The starting design was a 118-residue nanobody modelled against pyridoxamine 5'-phosphate oxidase from Streptomyces regalis, sitting with all three CDR loops on the target.

Target: MVELSRVEALDLLGTVQLGRVAFTDQALPAIRPVNHLVVEGDIIVRTHGGSALLGRALLSEVVAYEADEIDPVTRTGWSVLVTGTATRVADAAELARYQGLLTPWIEAEMGQVVRIRPEIVSGYRLVRKSVSGVPSP

Starting design: QVQLVESGGGLVQPGGSLRLSCVDSRSDPSIYIKNWYRQAPGKERELVAALFQLGSTKYADSVKGRFTISRDNAKNTVYLQMRDLKPEDTAVYYCNLSLFYLDEGGPWGQGTQVTVSS

The predicted pose of the binder on its target:
Amino acid sequence: MVELSRVEALDLLGTVQLGRVAFTDQALPAIRPVNHLVVEGDIIVRTHGGSALLGRALLSEVVAYEADEIDPVTRTGWSVLVTGTATRVADAAELARYQGLLTPWIEAEMGQVVRIRPEIVSGYRLVRKSVSGVPSP
Amino acid sequence: QVQLVESGGGLVQPGGSLRLSCVDSRSDPSIYIKNWYRQAPGKERELVAALFQLGSTKYADSVKGRFTISRDNAKNTVYLQMRDLKPEDTAVYYCNLSLFYLDEGGPWGQGTQVTVSS
Repeated sequence: MVELSRVEALDLLGTVQLGRVAFTDQALPAIRPVNHLVVEGDIIVRTHGGSALLGRALLSEVVAYEADEIDPVTRTGWSVLVTGTATRVADAAELARYQGLLTPWIEAEMGQVVRIRPEIVSGYRLVRKSVSGVPSP
Repeated sequence: QVQLVESGGGLVQPGGSLRLSCVDSRSDPSIYIKNWYRQAPGKERELVAALFQLGSTKYADSVKGRFTISRDNAKNTVYLQMRDLKPEDTAVYYCNLSLFYLDEGGPWGQGTQVTVSS
């Protein structure tokens, strides 16, 4: 297991389109899959319409965000976890910028756009362990 | 209407160098992964290099240490500096912009031919 730098972690996060946001909703933990982009170091998330509660819950403001790409057969890949402040994107020009770029996985729903500013970024790469100190192929 | 225009290809001897350029007319260069692909005759198109949004890079094993991807966002230009060229580098080279890694659905240019022969 190899630790990722902040730049490596955020760039890897940007290579996939699906992640999971974790937040508190009415004093209960919640996790939702969402589409995202990484833009200038921030995580931009478009929620689908059924996630209107996500927009309300982000008034509590600190969230976690996770994405990964792990091959369960080889047990190699990467995982990135971000903890940071979430705010709703309300500016009309910013909204137009992001809404044209993010396609919701659940079609035909228009949701909110949320910005997560990463404050704590951690990530690791899972690598295949060498046997007897000799690298495997 | 989005147009990617590659340039800088040509005929070069083994061991030579070329720098490919790709001009992108899109207005928002910071959100895209910048990619170079190549396709040799009778082969599938393959990724050569990727430049991620925050500056990380990834290269095909066959070009590591010889090719360098870079960008100039003020000029909306992506570069591929190729050094120590080999006959197996002969291909049409394409630039591509994508929101996600290996997403080949984005816009493509017309390509620029690189031929390496003695």

With each chain numbered sequentially, CDR2 wrapped around D11 on a target helix, and CDR3 covered the end of that helix, the following loop and strand residue L37. CDR1 reached target V39, R97 and L101, with binder D28 forming a salt bridge to R97. Nothing was measured at the bench; all structures and outcomes here came from structure prediction.

Mutant L54→I/L99→R showed a large predicted loss in affinity and was dropped. In CDR2, L54 had packed against target L10 and D11, while L99 in CDR3 had rested on target L37. The mutant had no reliable pose. Branching near the backbone at 54 or a charge beside L37 could each have been responsible.

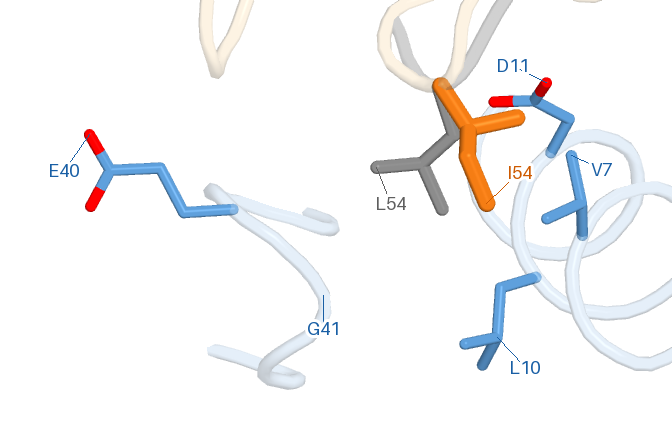
L54→I laid onto the earlier design's pose, with the old side chain gray, the new one orange and target V7, L10, D11, E40 and G41 blue. Throughout, dashed lines are the polar contacts of just the one model drawn; a bond that most other predictions lack is treated as absent in the text.

Benchmarked against the parent sequence, S30→R ranked lower for predicted binding and was set aside. S30 in CDR1 had hydrogen-bonded to target R97. The mutant could not be placed with confidence, but setting one arginine beside another plausibly traded that bond for repulsion.

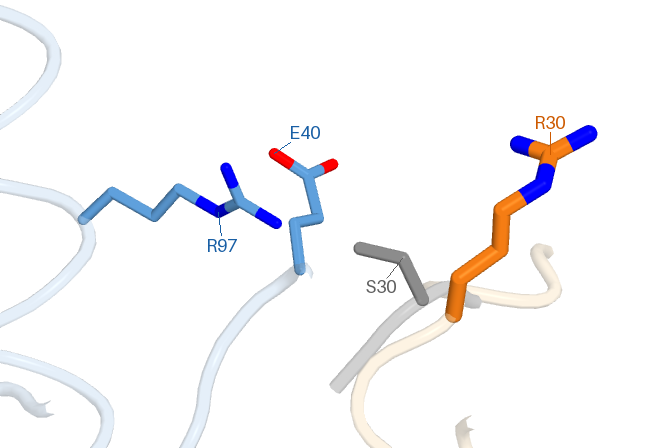
S30→R beside target E40 and R97.

With Y32→E installed, the nanobody was predicted to be an inferior binder, and tyrosine stayed. This CDR1 residue had only grazed target L101, and the mutant's pose was uncertain. So slight a contact did not explain the loss.

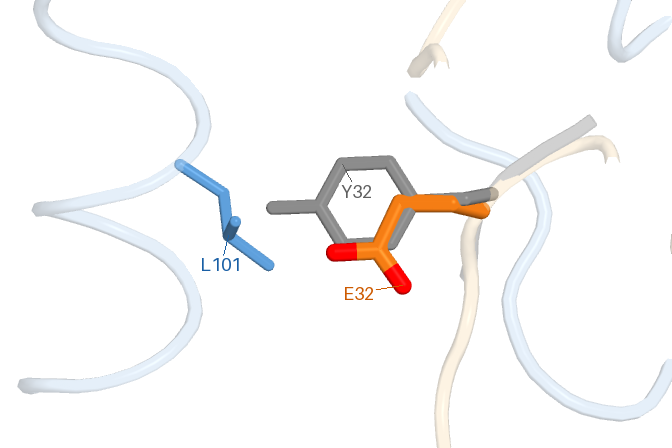
Y32→E near target L101.

L54→F was strongly unfavorable for predicted binding and was rejected. The leucine's packing on target L10 and D11 gave way to no dependable pose. Since isoleucine had also appeared in a poor mutant, this spot on the helix may have required leucine's shape as well as its hydrophobicity.

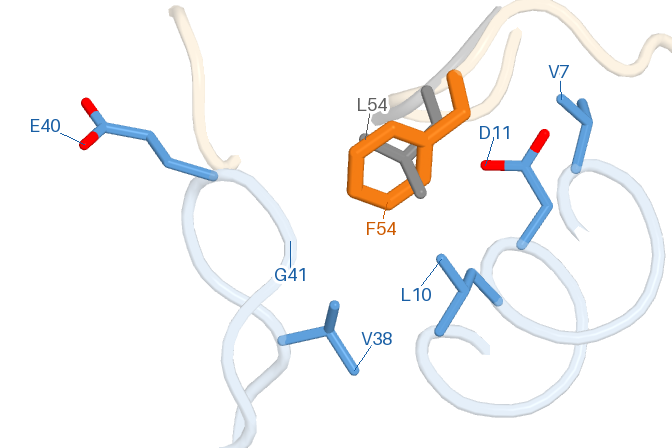
L54→F among target V7, L10, D11, V38, E40 and G41.

With S56→R, the binder was expected to bind far less tightly, so the parent sequence stood. S56 in CDR2 had packed on target D11 and hydrogen-bonded to it through both backbone and side chain. Arginine might seem a natural partner for aspartate, yet no convincing pose emerged. It was probably too long to stand in for a hydroxyl held so close.

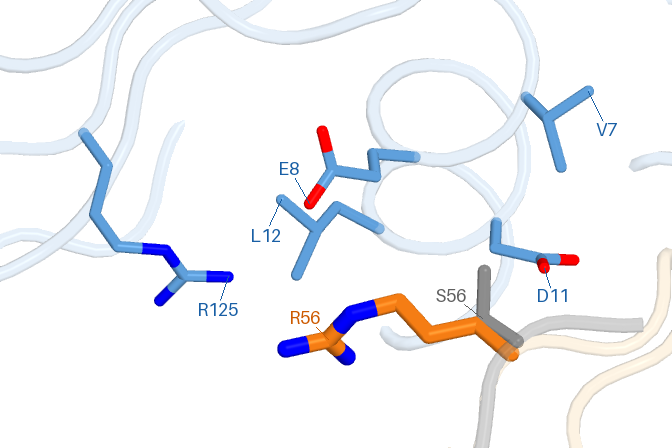
S56→R with target V7, E8, D11, L12 and R125.

Mutant F52→I/Y101→I suffered a large computed loss in affinity and was discarded. F52 in CDR2 had lain on target D11 and T15, and Y101 in CDR3 had packed on T15 and made a backbone-to-backbone hydrogen bond with it. The mutant's placement was unreliable. Losing two rings around T15 was a likely cause, though their shares could not be separated.

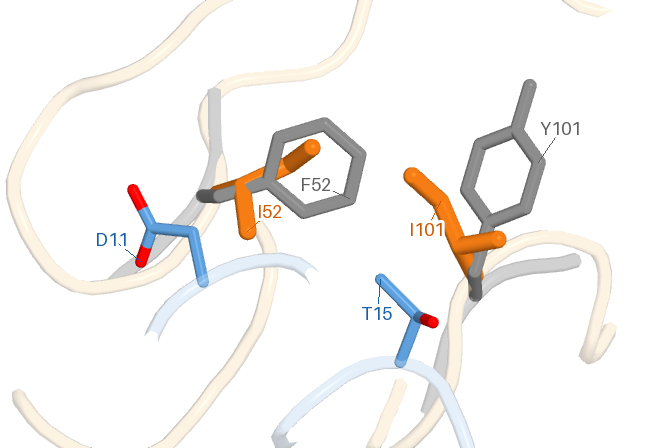
F52→I/Y101→I laid onto the earlier design's pose, with target D11 and T15.

F100→L ranked below the parent sequence for predicted binding and was not kept. F100 in CDR3 had spanned target T15, V16, Q17 and L37. Leucine preserved the hydrophobic character but yielded no trustworthy pose, suggesting that this patch needed a broad, flat ring.

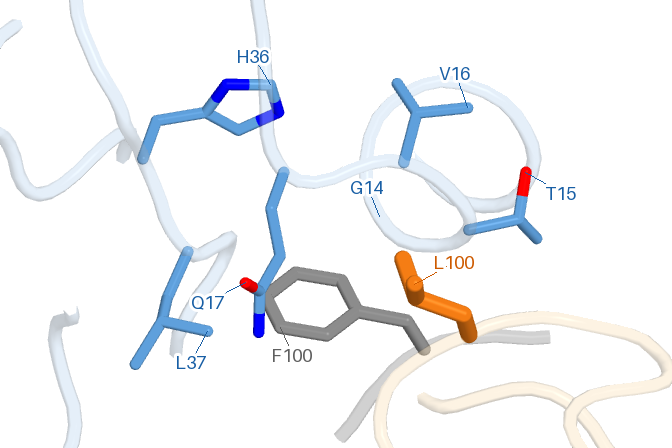
F100→L facing target G14 through Q17, H36 and L37.

With Q53→R installed, the nanobody was predicted to be a superior binder, and it became the parent sequence. Q53 in CDR2 had contributed a backbone hydrogen bond to target D11. Arginine kept it and added hydrogen bonds to the target backbone at G14 and V38. Its long side chain, tipped with several hydrogen-bond donors, apparently let it bridge the helix and the neighboring strand.

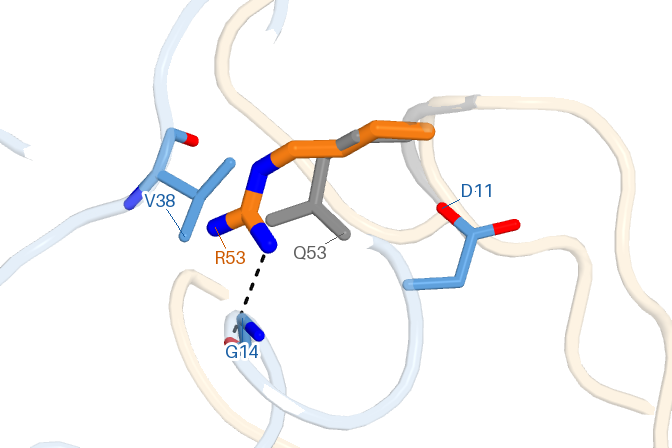
Q53→R with target D11, G14 and V38.

I31→F/F100→S was highly unfavorable for modelled binding and went no further. I31 in CDR1 had packed against target V39 and L101, and F100 had covered the patch from T15 to Q17 and L37. No pose could be trusted. Removing the ring at 100 may have been enough, so the effect of extra bulk at 31 remained unknown.

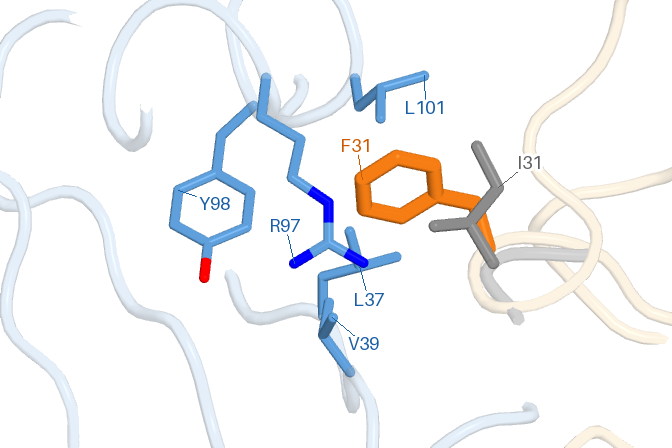
I31→F near target L37, V39, R97, Y98 and L101.

With F100→I, the binder was expected to bind much less tightly, and the replacement was rejected. No settled pose took the place of the ring's contacts with the target loop and L37. Like leucine, isoleucine lacked an aromatic face, and its branch next to the backbone may have made the fit poorer still.

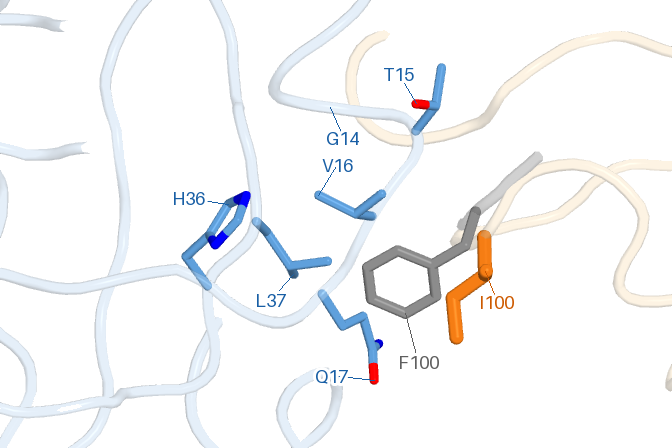
F100→I facing target G14 through Q17, H36 and L37.

Mutant F100→Y showed a predicted gain in affinity and was carried forward alongside R53. Tyrosine retained the packing on target T15, V16, Q17 and L37 and added a hydrogen bond to the backbone of target H36. The gain most likely came from giving the hydroxyl a partner while leaving the ring in place.

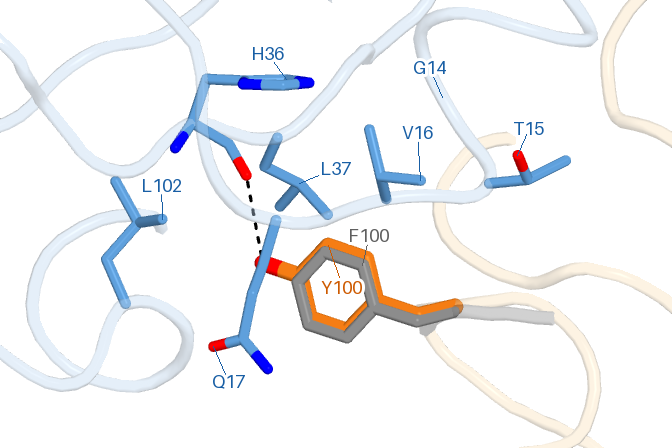
F100→Y with target G14 through Q17, H36, L37 and L102.

Benchmarked against this new parent sequence, R53→Y ranked far lower for predicted binding, so arginine stayed. R53 had bonded to the backbone of target G14 and V38 and, in this parent, also packed on V38. Tyrosine kept the bonds to D11 and G14 and packed on both, while binder L54 picked up target G41. Contact with V38 vanished, however, and the added packing evidently did not make up for it.

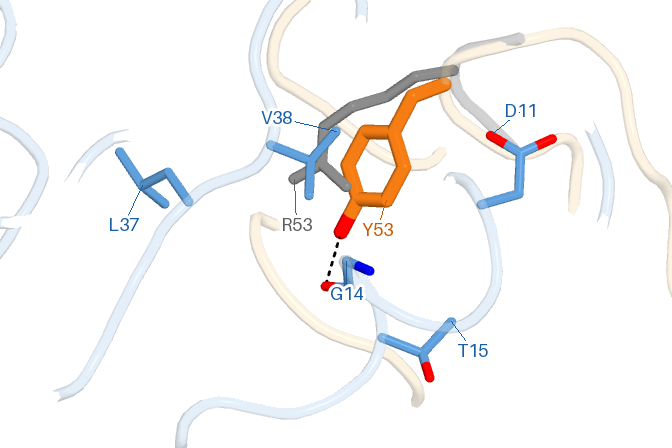
R53→Y with target D11, G14, T15, L37 and V38.

With R53→F installed, the nanobody was predicted to be a much inferior binder and was dropped. Phenylalanine kept the backbone bond to target D11 and lay against G14, but could not donate arginine's bonds to G14 and V38. Both rings thus missed the strand, which pointed to the value of arginine's reach.

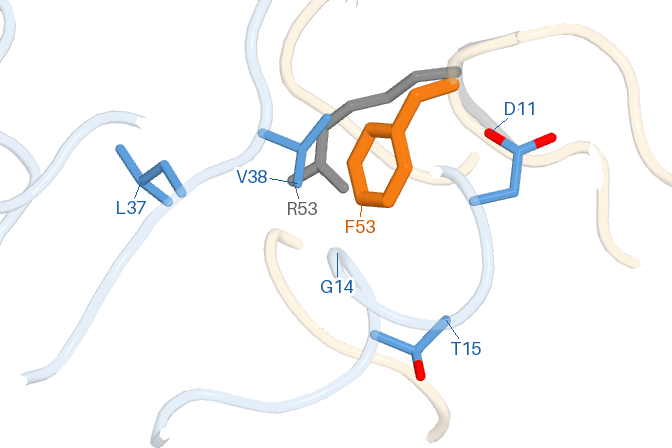
R53→F with target D11, G14, T15, L37 and V38.

Y100→T/Y101→T was very unfavorable for computed binding, and both tyrosines were retained. T100 still touched target T15, V16 and Q17 but lost L37 and the hydrogen bond to H36. T101 preserved the backbone bond and packing with T15. The lost contacts implicated position 100, although a cost at 101 could not be excluded.

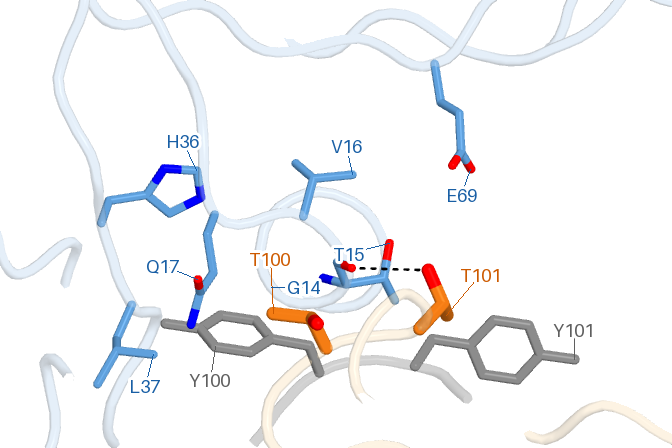
Y100→T/Y101→T with target G14 through Q17, H36, L37 and E69.

With P29→S/S56→T, the binder was expected to bind more tightly, and both replacements entered the parent sequence. Position 29 in CDR1 had no consistent target contact before or after. T56 reproduced serine's packing and hydrogen bonds with target D11, and binder I33 newly packed on target T15. Removing the proline may have let CDR1 settle, or threonine may have steadied CDR2, but neither was tested alone.

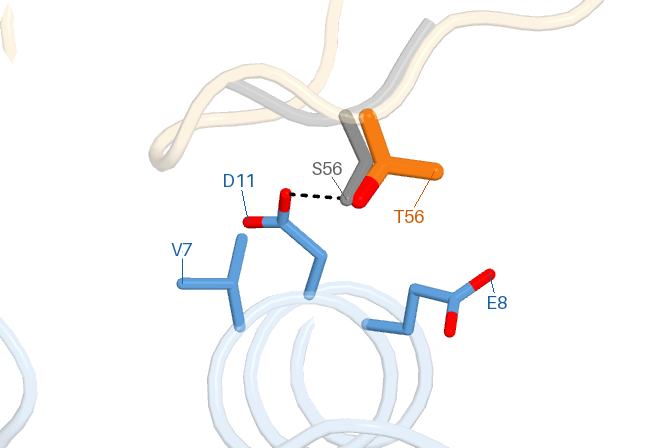
S56→T beside target V7, E8 and D11.

Mutant T56→Y incurred a large predicted loss in affinity and was not adopted. Tyrosine kept the backbone bond and packing with target D11, spread onto E8 and L12, and hydrogen-bonded to R125, but gave up the side-chain bond to D11. As with arginine earlier, a long side chain seemed a poor substitute for a short one bearing a hydroxyl, even though it touched more of the target.

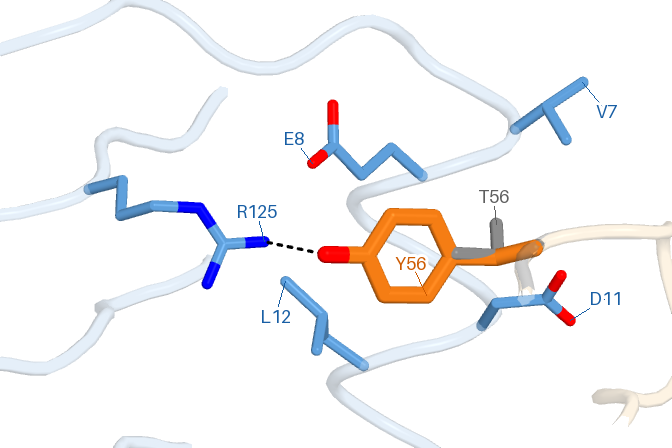
T56→Y with target V7, E8, D11, L12 and R125.

The best design overall carried P29→S/Q53→R/S56→T/F100→Y. It ranked far above the start for predicted binding, and its interface was modelled with confidence.

Final design: QVQLVESGGGLVQPGGSLRLSCVDSRSDSSIYIKNWYRQAPGKERELVAALFRLGTTKYADSVKGRFTISRDNAKNTVYLQMRDLKPEDTAVYYCNLSLYYLDEGGPWGQGTQVTVSS

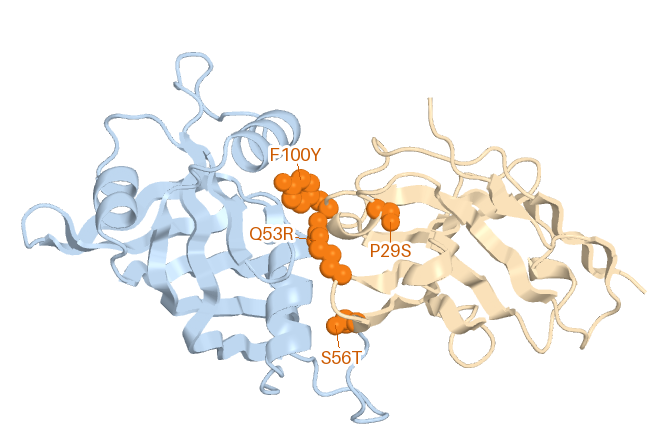
The final complex, with the target pale blue, the binder pale orange and the side chains that differ from the start as orange spheres.

On this target, the predictions favored a binder anchored in two places. At target D11, the backbone of binder residues 53 to 56 supplied hydrogen bonds, with leucine preferred at 54 against the helix and a small hydroxyl side chain at 56. Arginine at 53 tied this anchor to the target backbone at G14 and V38. At the target patch formed by T15, V16, Q17 and L37, binder position 100 needed an aromatic ring, ideally tyrosine, which also reached the backbone of H36.

Around these anchors, binder I33, F52 and Y101 packed on target T15, L99 on L37 and I31 on L101, though none was varied alone. The starting contacts with target R97 were absent from the final interface. The predictions argued against rings at 53 or 54, long side chains at 56, nonaromatic residues at 100, arginine at 30 and glutamate at 32. They favored keeping the existing packing while adding hydrogen bonds to the target's backbone.